Editing an antibody Fv against an InsJ-like helix-turn-helix protein

The target is an insertion element IS150 protein InsJ-like helix-turn-helix domain-containing protein from Actinomycetes, and the sequence used may be only one domain of it.

Target: MAKPTKKPYSFEFKARAVRRCLAGESKTDLAQELGLSTPKLLESWVRTYRNEGEEGLRPKRRGRPPRRAEGTADAPSELEKLRRENEYLAAENAYLKKLRALREQGHQ

Starting Fv: VH: QVQLQQSGAELVKPGASVKLSCKASGYTFTSYALYWVKQRPGQGLEWIGEIEPKFGISNFNEKFKSKATLTVDKSSSTAYMQLSSLTSEDSAVYYCTRSWYGGYWGQGTLVTVSA VL: DIQMTQSPASLSVSVGETVTITCRASENIDNDLAWYQQKQGKSPQLLVYAASKLADGVPSRFSGSGSGTQYSLKINSLQSEDFGSYYCQHSWNLPFTFGGGTKLEIK

The predicted pose of the binder on its target:
């Protein structure tokens, strides 16, 4: 039986997973929730973040030269980045609001 | 050029609080965790905790969890550490440092707790 | 917490000698280990990360090695500017503890 080919994970997917690990979620539970075959992949992403920062989570040599620093993107590309970041931050804000509400209810 | 510029020395009384700052420049502030490290005179290094600056997520050495609070101001690219209920055990130099890659450290802030 | 046992605590050697400093972790840290140099009155400076990778600008006379729980920093052909204190630190899991340090003095 042929082994399934894994697709690369997007930057946003990895960044969210790393953030959840940094916030204290179990890597084993999170790997199961996200459908990853092993928590070792999450561990490697967290290690990469800590060693290279968030930029280490971006795709590198996928047929394009690596970028060395942040720079000006084309308007459509920058707009797409900002939309994705906005969605990402909105989801995180909703999650943190739920956590705060649960803590306040539980810590009366 | 990556730089971490820390606030000046503090002389404070026992029981007080102090807020130390670490201003970052030369890189995208929200892309790297910042760590804080304690060094008492003539002693080794102790890891206090980290803050992920995009969302303000902090993780601590349990030893310091009730002593230190970490925050950031993204608009000024500045990280803060507040130390509360100071005792003579808190007299030390405190460093901020960016993640492993690049190995950038602030110059340190001396805190002296004296009656 | 992972304990980092660093040895020796101090060492007095002559310029030109080869020095090895060791660091033992209380559990496997899978090469998530860094070495720092701290000169008197200065901030620590990164020498090695990921157990064996030299940080930018670090002379090639420094090298890191090891795996699992045992790691070493080696300084070949010691120079007068190499004296100071050396620390290991792991980044495997929280908290990211340091070794106790090695004070390197020139004889």
């Amino acid at each position: 039986m042929a082994k399934p080919t894994k697709k690369p994970y997007s930057f946003e997917f990895k960044a969210r997973a790393v953030r959840r690990c940094l916030a204290g979620e179990s890597k084993t539970d999170l790997a199961q929730e996200l459908g990853l075959s092993t928590p070792k992949l999450l561990e490697s992403w967290v290690r990469t973040y800590r060693n290279e920062g968030e930029e280490g989570l971006r795709p590198k040599r996928r047929g394009r030269p690596p970028r060395r620093a942040e720079g000006t993107a084309d308007a459509p590309s920058e707009l797409e980045k900002l939309r994705r970041e906005n969605e990402y931050l909105a989801a995180e804000n909703a999650y943190l609001k739920k956590l705060r509400a649960l803590r306040e209810q539980g810590h009366q | 050029q990556v730089q971490l510029q820390q606030s000046g020395a503090e002389l404070v009384k026992p029981g007080a609080s102090v807020k130390l700052s670490c201003k970052a420049s030369g890189y995208t502030f929200t892309s790297y965790a910042l760590y804080w490290v304690k060094q008492r005179p003539g002693q080794g290094l102790e890891w206090i905790g980290e803050i992920e600056p995009k969302f303000g997520i902090s993780n601590f050495n349990e030893k310091f969890k009730s002593k230190a609070t970490l925050t950031v101001d993204k608009s000024s690219s500045t990280a803060y550490m507040q130390l509360s209920s100071l005792t003579s055990e808190d007299s030390a130099v405190y460093y901020c440092t960016r993640s492993w890659y690049g190995g950038y450290w602030g110059q340190g802030t001396l805190v002296t707790v004296s009656a | 917490d992972i304990q980092m046992t660093q040895s020796p605590a101090s060492l007095s050697v002559s310029v030109g000698e080869t020095v090895t400093i060791t660091c033992r972790a209380s559990e496997n840290i899978d090469n998530d280990l860094a070495w720092y140099q701290q000169k008197q009155g200065k901030s620590p400076q990164l020498l090695v990360y990921a157990a064996s990778k030299l940080a930018d600008g670090v002379p090639s006379r420094f090298s890191g090695s090891g795996s699992g729980t045992q790691y070493s920093l080696k300084i070949n052909s010691l120079q007068s500017e190499d004296f100071g204190s050396y620390y290991c630190q792991h980044s495997w899991n929280l908290p990211f503890t340091f070794g106790g340090g090695t004070k390197l003095e020139i004889k």

The site is mostly helical and rich in charged residues. It spans target Arg19, Leu22 and Ala23, much of the stretch from Arg47 to Glu55, and the more distant Leu89, Glu92, Leu96 and Arg103. Numbering is sequential along each chain, including VH and VL. All structures and effects on binding are computed estimates, presumably reasonable but never measured. Each mutant is compared with the parent, the best design so far, which at first has no reliable pose on the target.

The first mutant changes VH Tyr32 to Thr and VL Leu94 to Phe. With these edits, predicted affinity falls. One loop loses an aromatic ring and another gains one, but neither design docks reliably, so contacts cannot explain the decline.

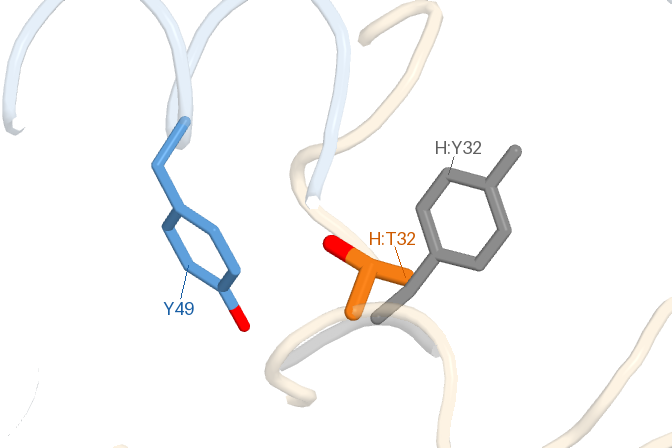
VH Tyr32 to Thr near target Tyr49, with the parent laid onto the mutant's pose, the old side chain gray, the new one orange and target residues blue. The close-ups each come from a single predicted structure, whose polar contacts are dashed; a bond that most other predictions lack is treated as absent in the text.

The next mutant combines VH Ser31 to Arg, Ala33 to Met and Glu50 to Pro with VL Asp30 to Asn. It underperforms the parent in the prediction. The set adds positive charge and bulk, and proline constrains the backbone, but without a dependable pose the cause stays open.

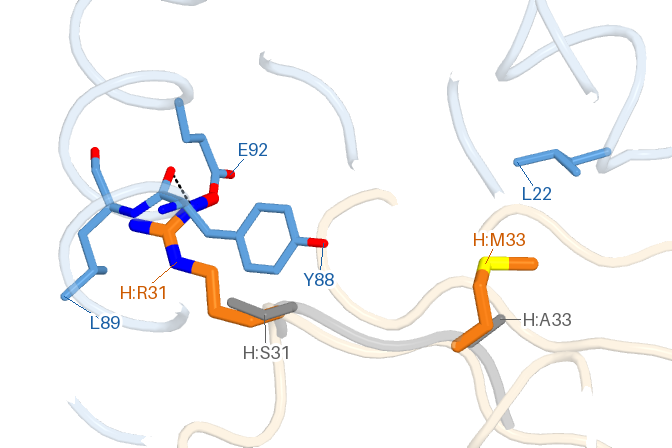
VH Ser31 to Arg and Ala33 to Met with target Leu22, Tyr88, Leu89 and Glu92, the parent laid onto the mutant's pose.

Should VH Ile57 to Leu and VL Leu94 to Tyr be adopted, the target is expected to be held about equally tightly. Both positions stay largely hydrophobic, the pose stays uncertain, and the parent is retained.

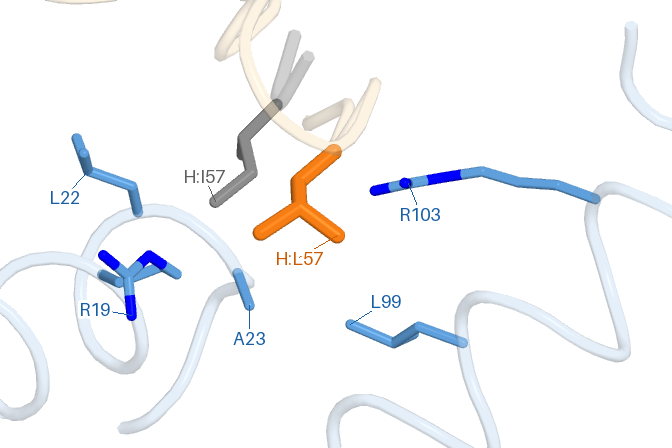
VH Ile57 to Leu with target Arg19, Leu22, Ala23, Leu99 and Arg103.

With VH Tyr32 to Phe, Ile57 to Asp, Ser99 to Lys and Tyr101 to Met, computed affinity drops. Two charges enter the heavy-chain loops, though there is still no trustworthy interface in which to judge them.

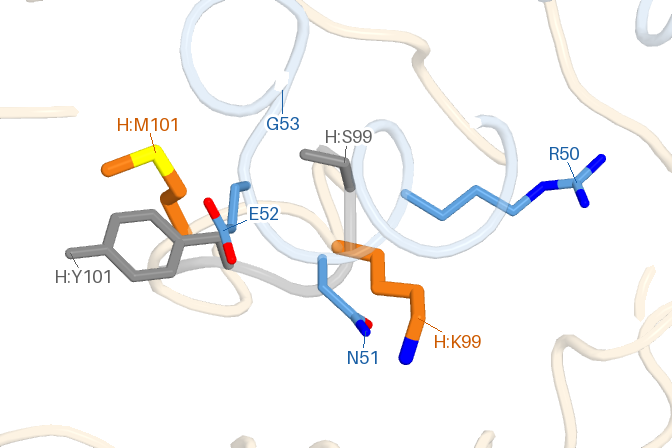
VH Tyr101 to Met and Ser99 to Lys beside target Arg50 to Gly53, the parent laid onto the mutant's pose.

A mutant carrying VH Tyr27 to Asp, Ile57 to Met and Ser99 to Gly with VL Asp32 to Glu is predicted to do worse than the parent. It too lacks a settled pose, and the four effects cannot be separated.

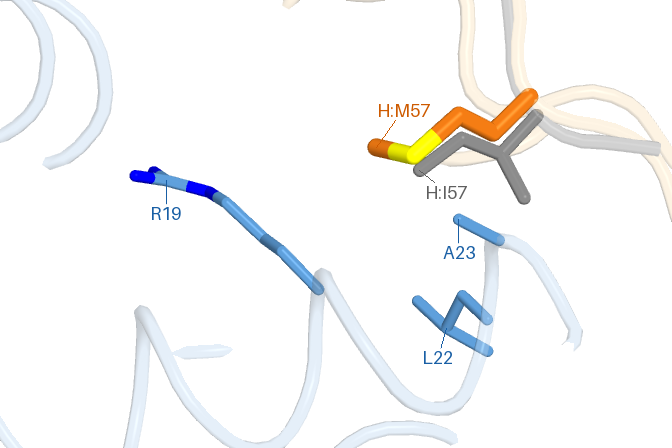
VH Ile57 to Met with target Arg19, Leu22 and Ala23, the parent laid onto the mutant's pose.

If VH Tyr101 to Leu is made alone, the modelled hold on the target is about the same, and the parent stays. A tie between two uncertainly placed binders says little about what this CDR-H3 position needs.

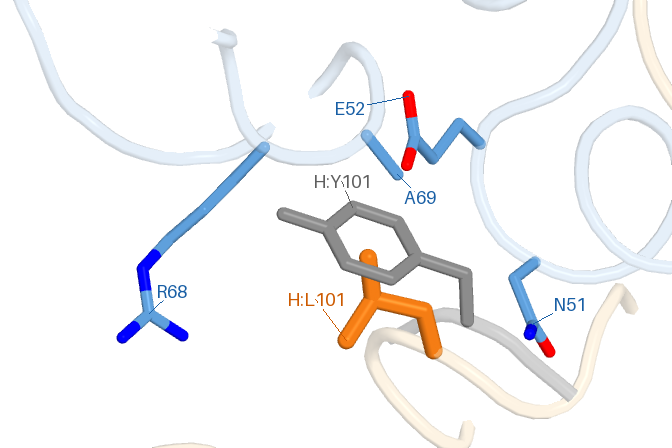
VH Tyr101 to Leu with target Asn51, Glu52, Arg68 and Ala69.

With VH Glu52 to Asp and VL Tyr49 to Val, predicted affinity rises sharply, and both edits enter the new parent. The Fv now has a defined pose. VH Asp52, in CDR-H2, forms a salt bridge with target Arg19, hydrogen-bonds to target Tyr49 and lies against target Arg19 and Leu22. Aspartate is one methylene shorter than glutamate and may place its charge better between these partners. VL Val49, in the framework, makes no lasting contact, but losing its ring could help indirectly, so the gain belongs to the pair.

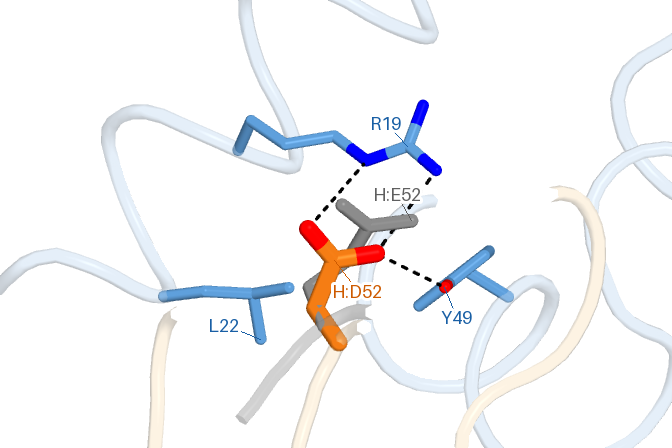
VH Glu52 to Asp with target Arg19, Leu22 and Tyr49.

The mutant VH Ser31 to Gly falls far below this parent in predicted binding. In CDR-H1, the serine rests against target Glu54 and hydrogen-bonds to it through both side chain and backbone. With glycine the pose is no longer reliable, probably because the hydroxyl is gone and the loop is more flexible.

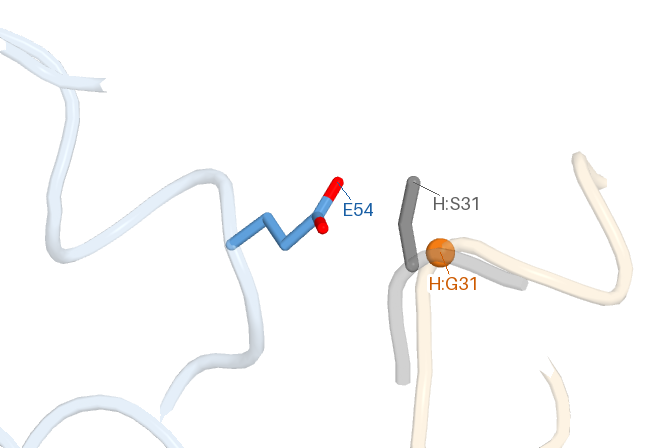
VH Ser31 to Gly beside target Glu54, the mutant laid onto the parent's pose.

Should VL Ser91 to Thr be adopted, the target is predicted to be held far more weakly. This CDR-L3 serine hydrogen-bonds to target Asn51. Threonine keeps a hydroxyl, yet the pose becomes uncertain, suggesting that its added methyl crowds the site or turns the hydroxyl away.

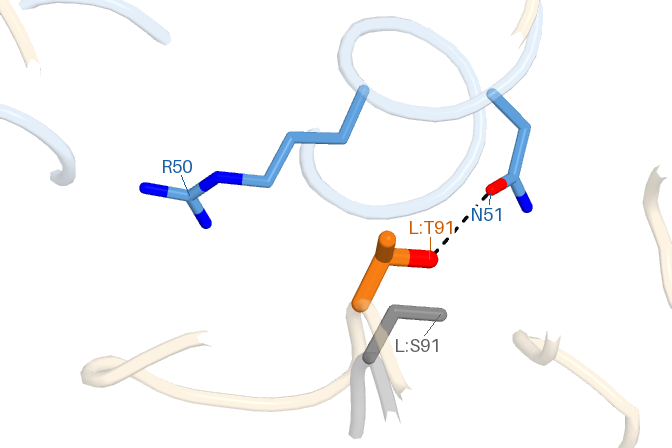
VL Ser91 to Thr with target Arg50 and Asn51.

With VH Tyr32 to His and Ile57 to Phe, plus VL Ala55 to Gly and Asn93 to Gly, computed affinity falls steeply. In the parent, VH Tyr32 covers target Glu52 and Gly53, while VH Ile57 fits against target Arg19, Leu22 and Ala23. VL Asn93 hydrogen-bonds to target Arg47, and VL Ala55 only grazes target Arg68. The mutant has no dependable pose, which could reflect altered packing, the missing amide or both.

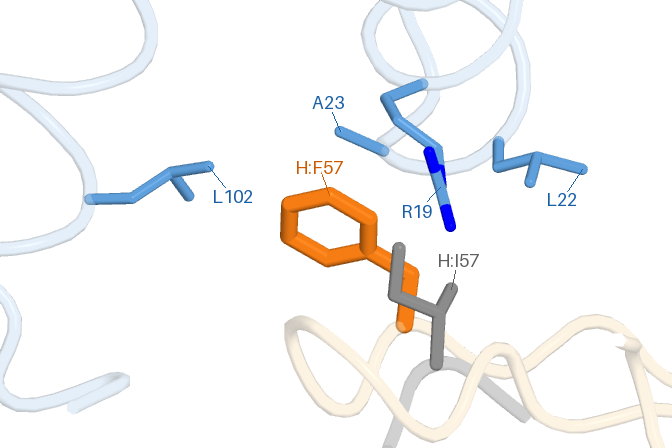
VH Ile57 to Phe with target Arg19, Leu22, Ala23 and Leu102.

The mutant VH Arg98 to Tyr outperforms the parent in the prediction and replaces it. The arginine, at the base of CDR-H3, only brushes target Glu70, and the tyrosine has no persistent target contact. The pose shifts, so the benefit may come through loop shape, but the contacts do not explain it.

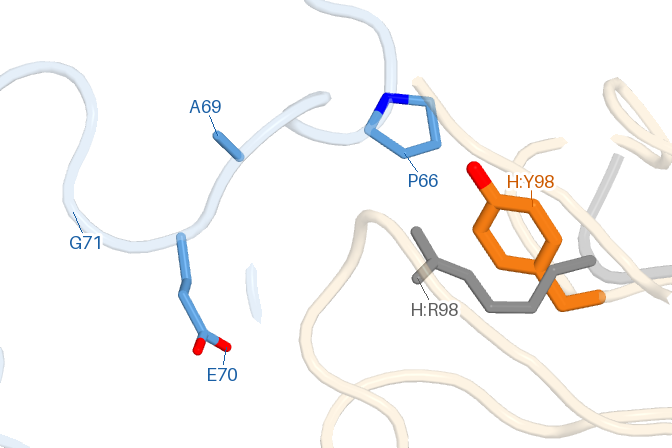
VH Arg98 to Tyr with target Pro66, Ala69, Glu70 and Gly71.

If VH Gly26 to Leu, Phe55 to Asn and Tyr101 to His are combined with VL Ser91 to Asn, the expected hold is much weaker. VH Gly26 has no stable contact to lose, but VH Phe55 lies against target Arg19 and Glu92. VH Tyr101 sits against target Asn51 and Glu52 and hydrogen-bonds to both, and VL Ser91 also bonds to target Asn51. Shrinking two aromatic side chains while enlarging the serine plausibly disturbs these contacts, and no reliable pose remains.

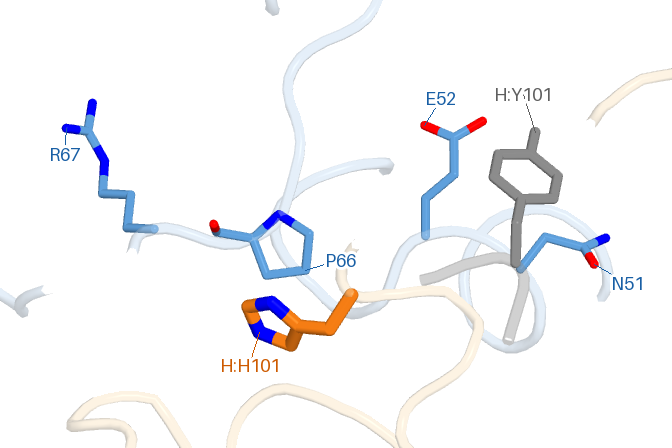
VH Tyr101 to His with target Asn51, Glu52, Pro66 and Arg67, the mutant laid onto the parent's pose.

With VH Tyr98 to Phe and Gly102 to Arg, plus VL Asp32 to Thr and Asp56 to Ser, predicted affinity rises, and all four edits are carried forward. In CDR-L1, VL Asp32 only skims target Arg47 and Asn51, whereas threonine packs against target Arg47, perhaps aided by its methyl group. VH Arg102 just reaches target Asn51, and VH 98 and VL 56 remain without regular contact.

The pose also moves. VH Tyr35 gains packing against target Arg50, VH Trp100 gains a backbone hydrogen bond with it, and VH Phe55 reaches target Leu96. In exchange, VH Glu50 stops packing against target Arg50, VH Tyr101 stops packing against target Glu52, and VL Ser91 loses its backbone bond to target Asn51. No single edit can be credited.

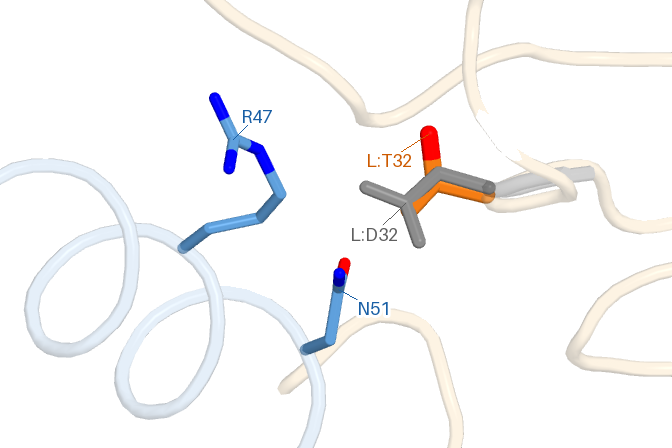
VL Asp32 to Thr with target Arg47 and Asn51.

A mutant with VH Ser58 to Thr, Ser99 to Trp and Tyr101 to Arg, plus VL Ser91 to Thr, is predicted to do far worse than the parent. VH Ser58 is at the margin, near target Arg103, while VH Ser99 lightly touches target Arg50 to Gly53, where tryptophan may not fit. VH Tyr101 and VL Ser91 both engage target Asn51 in the parent. The pose becomes uncertain, as it does when the VL edit is made alone, so the VH edits cannot be judged individually.

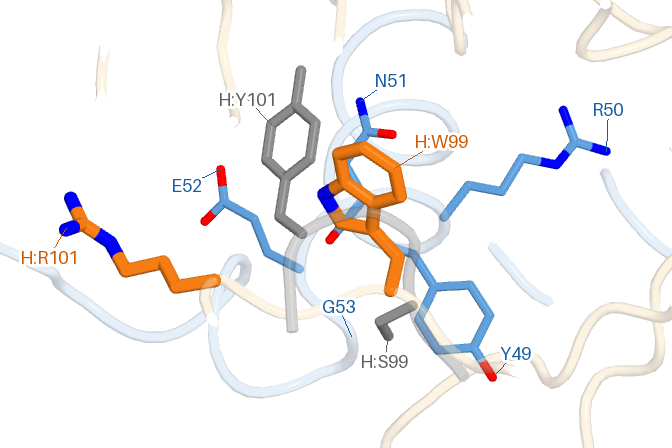
VH Tyr101 to Arg and Ser99 to Trp beside target Tyr49 to Gly53, the mutant laid onto the parent's pose.

Should VH Ala33 to Glu, Ser58 to Gly and Tyr101 to Lys be adopted with VL Ser91 to Tyr, the modelled hold weakens greatly. VH Ala33 nestles against target Tyr49 and bonds to it through the backbone, a spot that may not admit a longer, charged residue. VH Ser58 has little contact to give up, but both partners of target Asn51 are again replaced. Crowding is a plausible, unisolated reason why the mutant finds no settled pose.

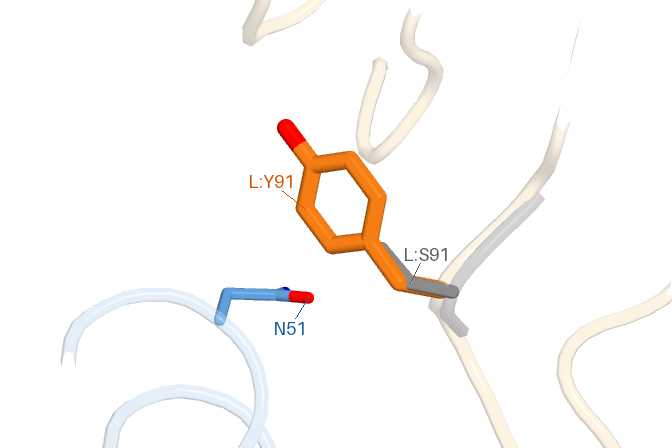
VL Ser91 to Tyr beside target Asn51, the mutant laid onto the parent's pose.

The best design overall carries VH Asp52, Phe98 and Arg102 with VL Thr32, Val49 and Ser56. It has a confidently modelled interface and is predicted to bind far better than the starting Fv.

Final Fv: VH: QVQLQQSGAELVKPGASVKLSCKASGYTFTSYALYWVKQRPGQGLEWIGEIDPKFGISNFNEKFKSKATLTVDKSSSTAYMQLSSLTSEDSAVYYCTFSWYRGYWGQGTLVTVSA VL: DIQMTQSPASLSVSVGETVTITCRASENIDNTLAWYQQKQGKSPQLLVVAASKLASGVPSRFSGSGSGTQYSLKINSLQSEDFGSYYCQHSWNLPFTFGGGTKLEIK

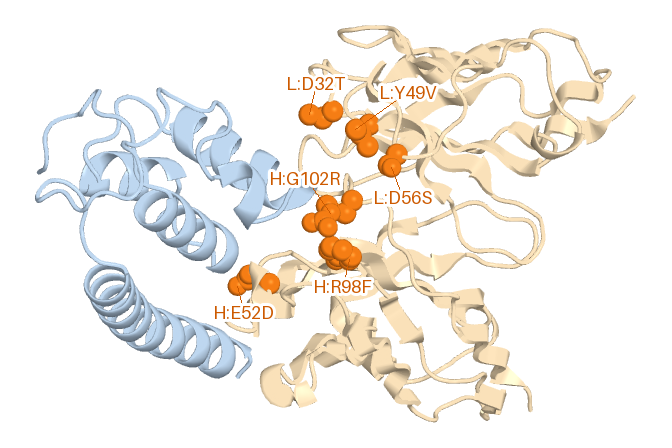
The final complex, with the target pale blue, the binder pale orange and side chains that differ from the start as orange spheres.

Against this target, the predictions favor a short acid at VH 52, bridging target Arg19 and Tyr49, with hydrophobic neighbours: VH Ile57 against target Leu22 and Ala23, and VH Phe55 reaching target Leu96. Target Arg50 is enclosed by VH Tyr35, VL Leu94 and VL Phe96 and forms a salt bridge with VH Glu50. Target Asn51 is held by VH Tyr101 and VL Ser91, target Glu54 by VH Ser31 and Lys54, and target Arg47 by VL Thr32 and Trp92. At VH 98, an aromatic residue is preferred to arginine despite making no steady contact.

The clearest computed needs are the serines at VH 31 and VL 91, so glycine at the former and anything larger at the latter are best avoided. Added bulk at VH 33, 57 or 99 and replacement of VH Tyr101 also look unfavorable, though that caution rests on combined edits.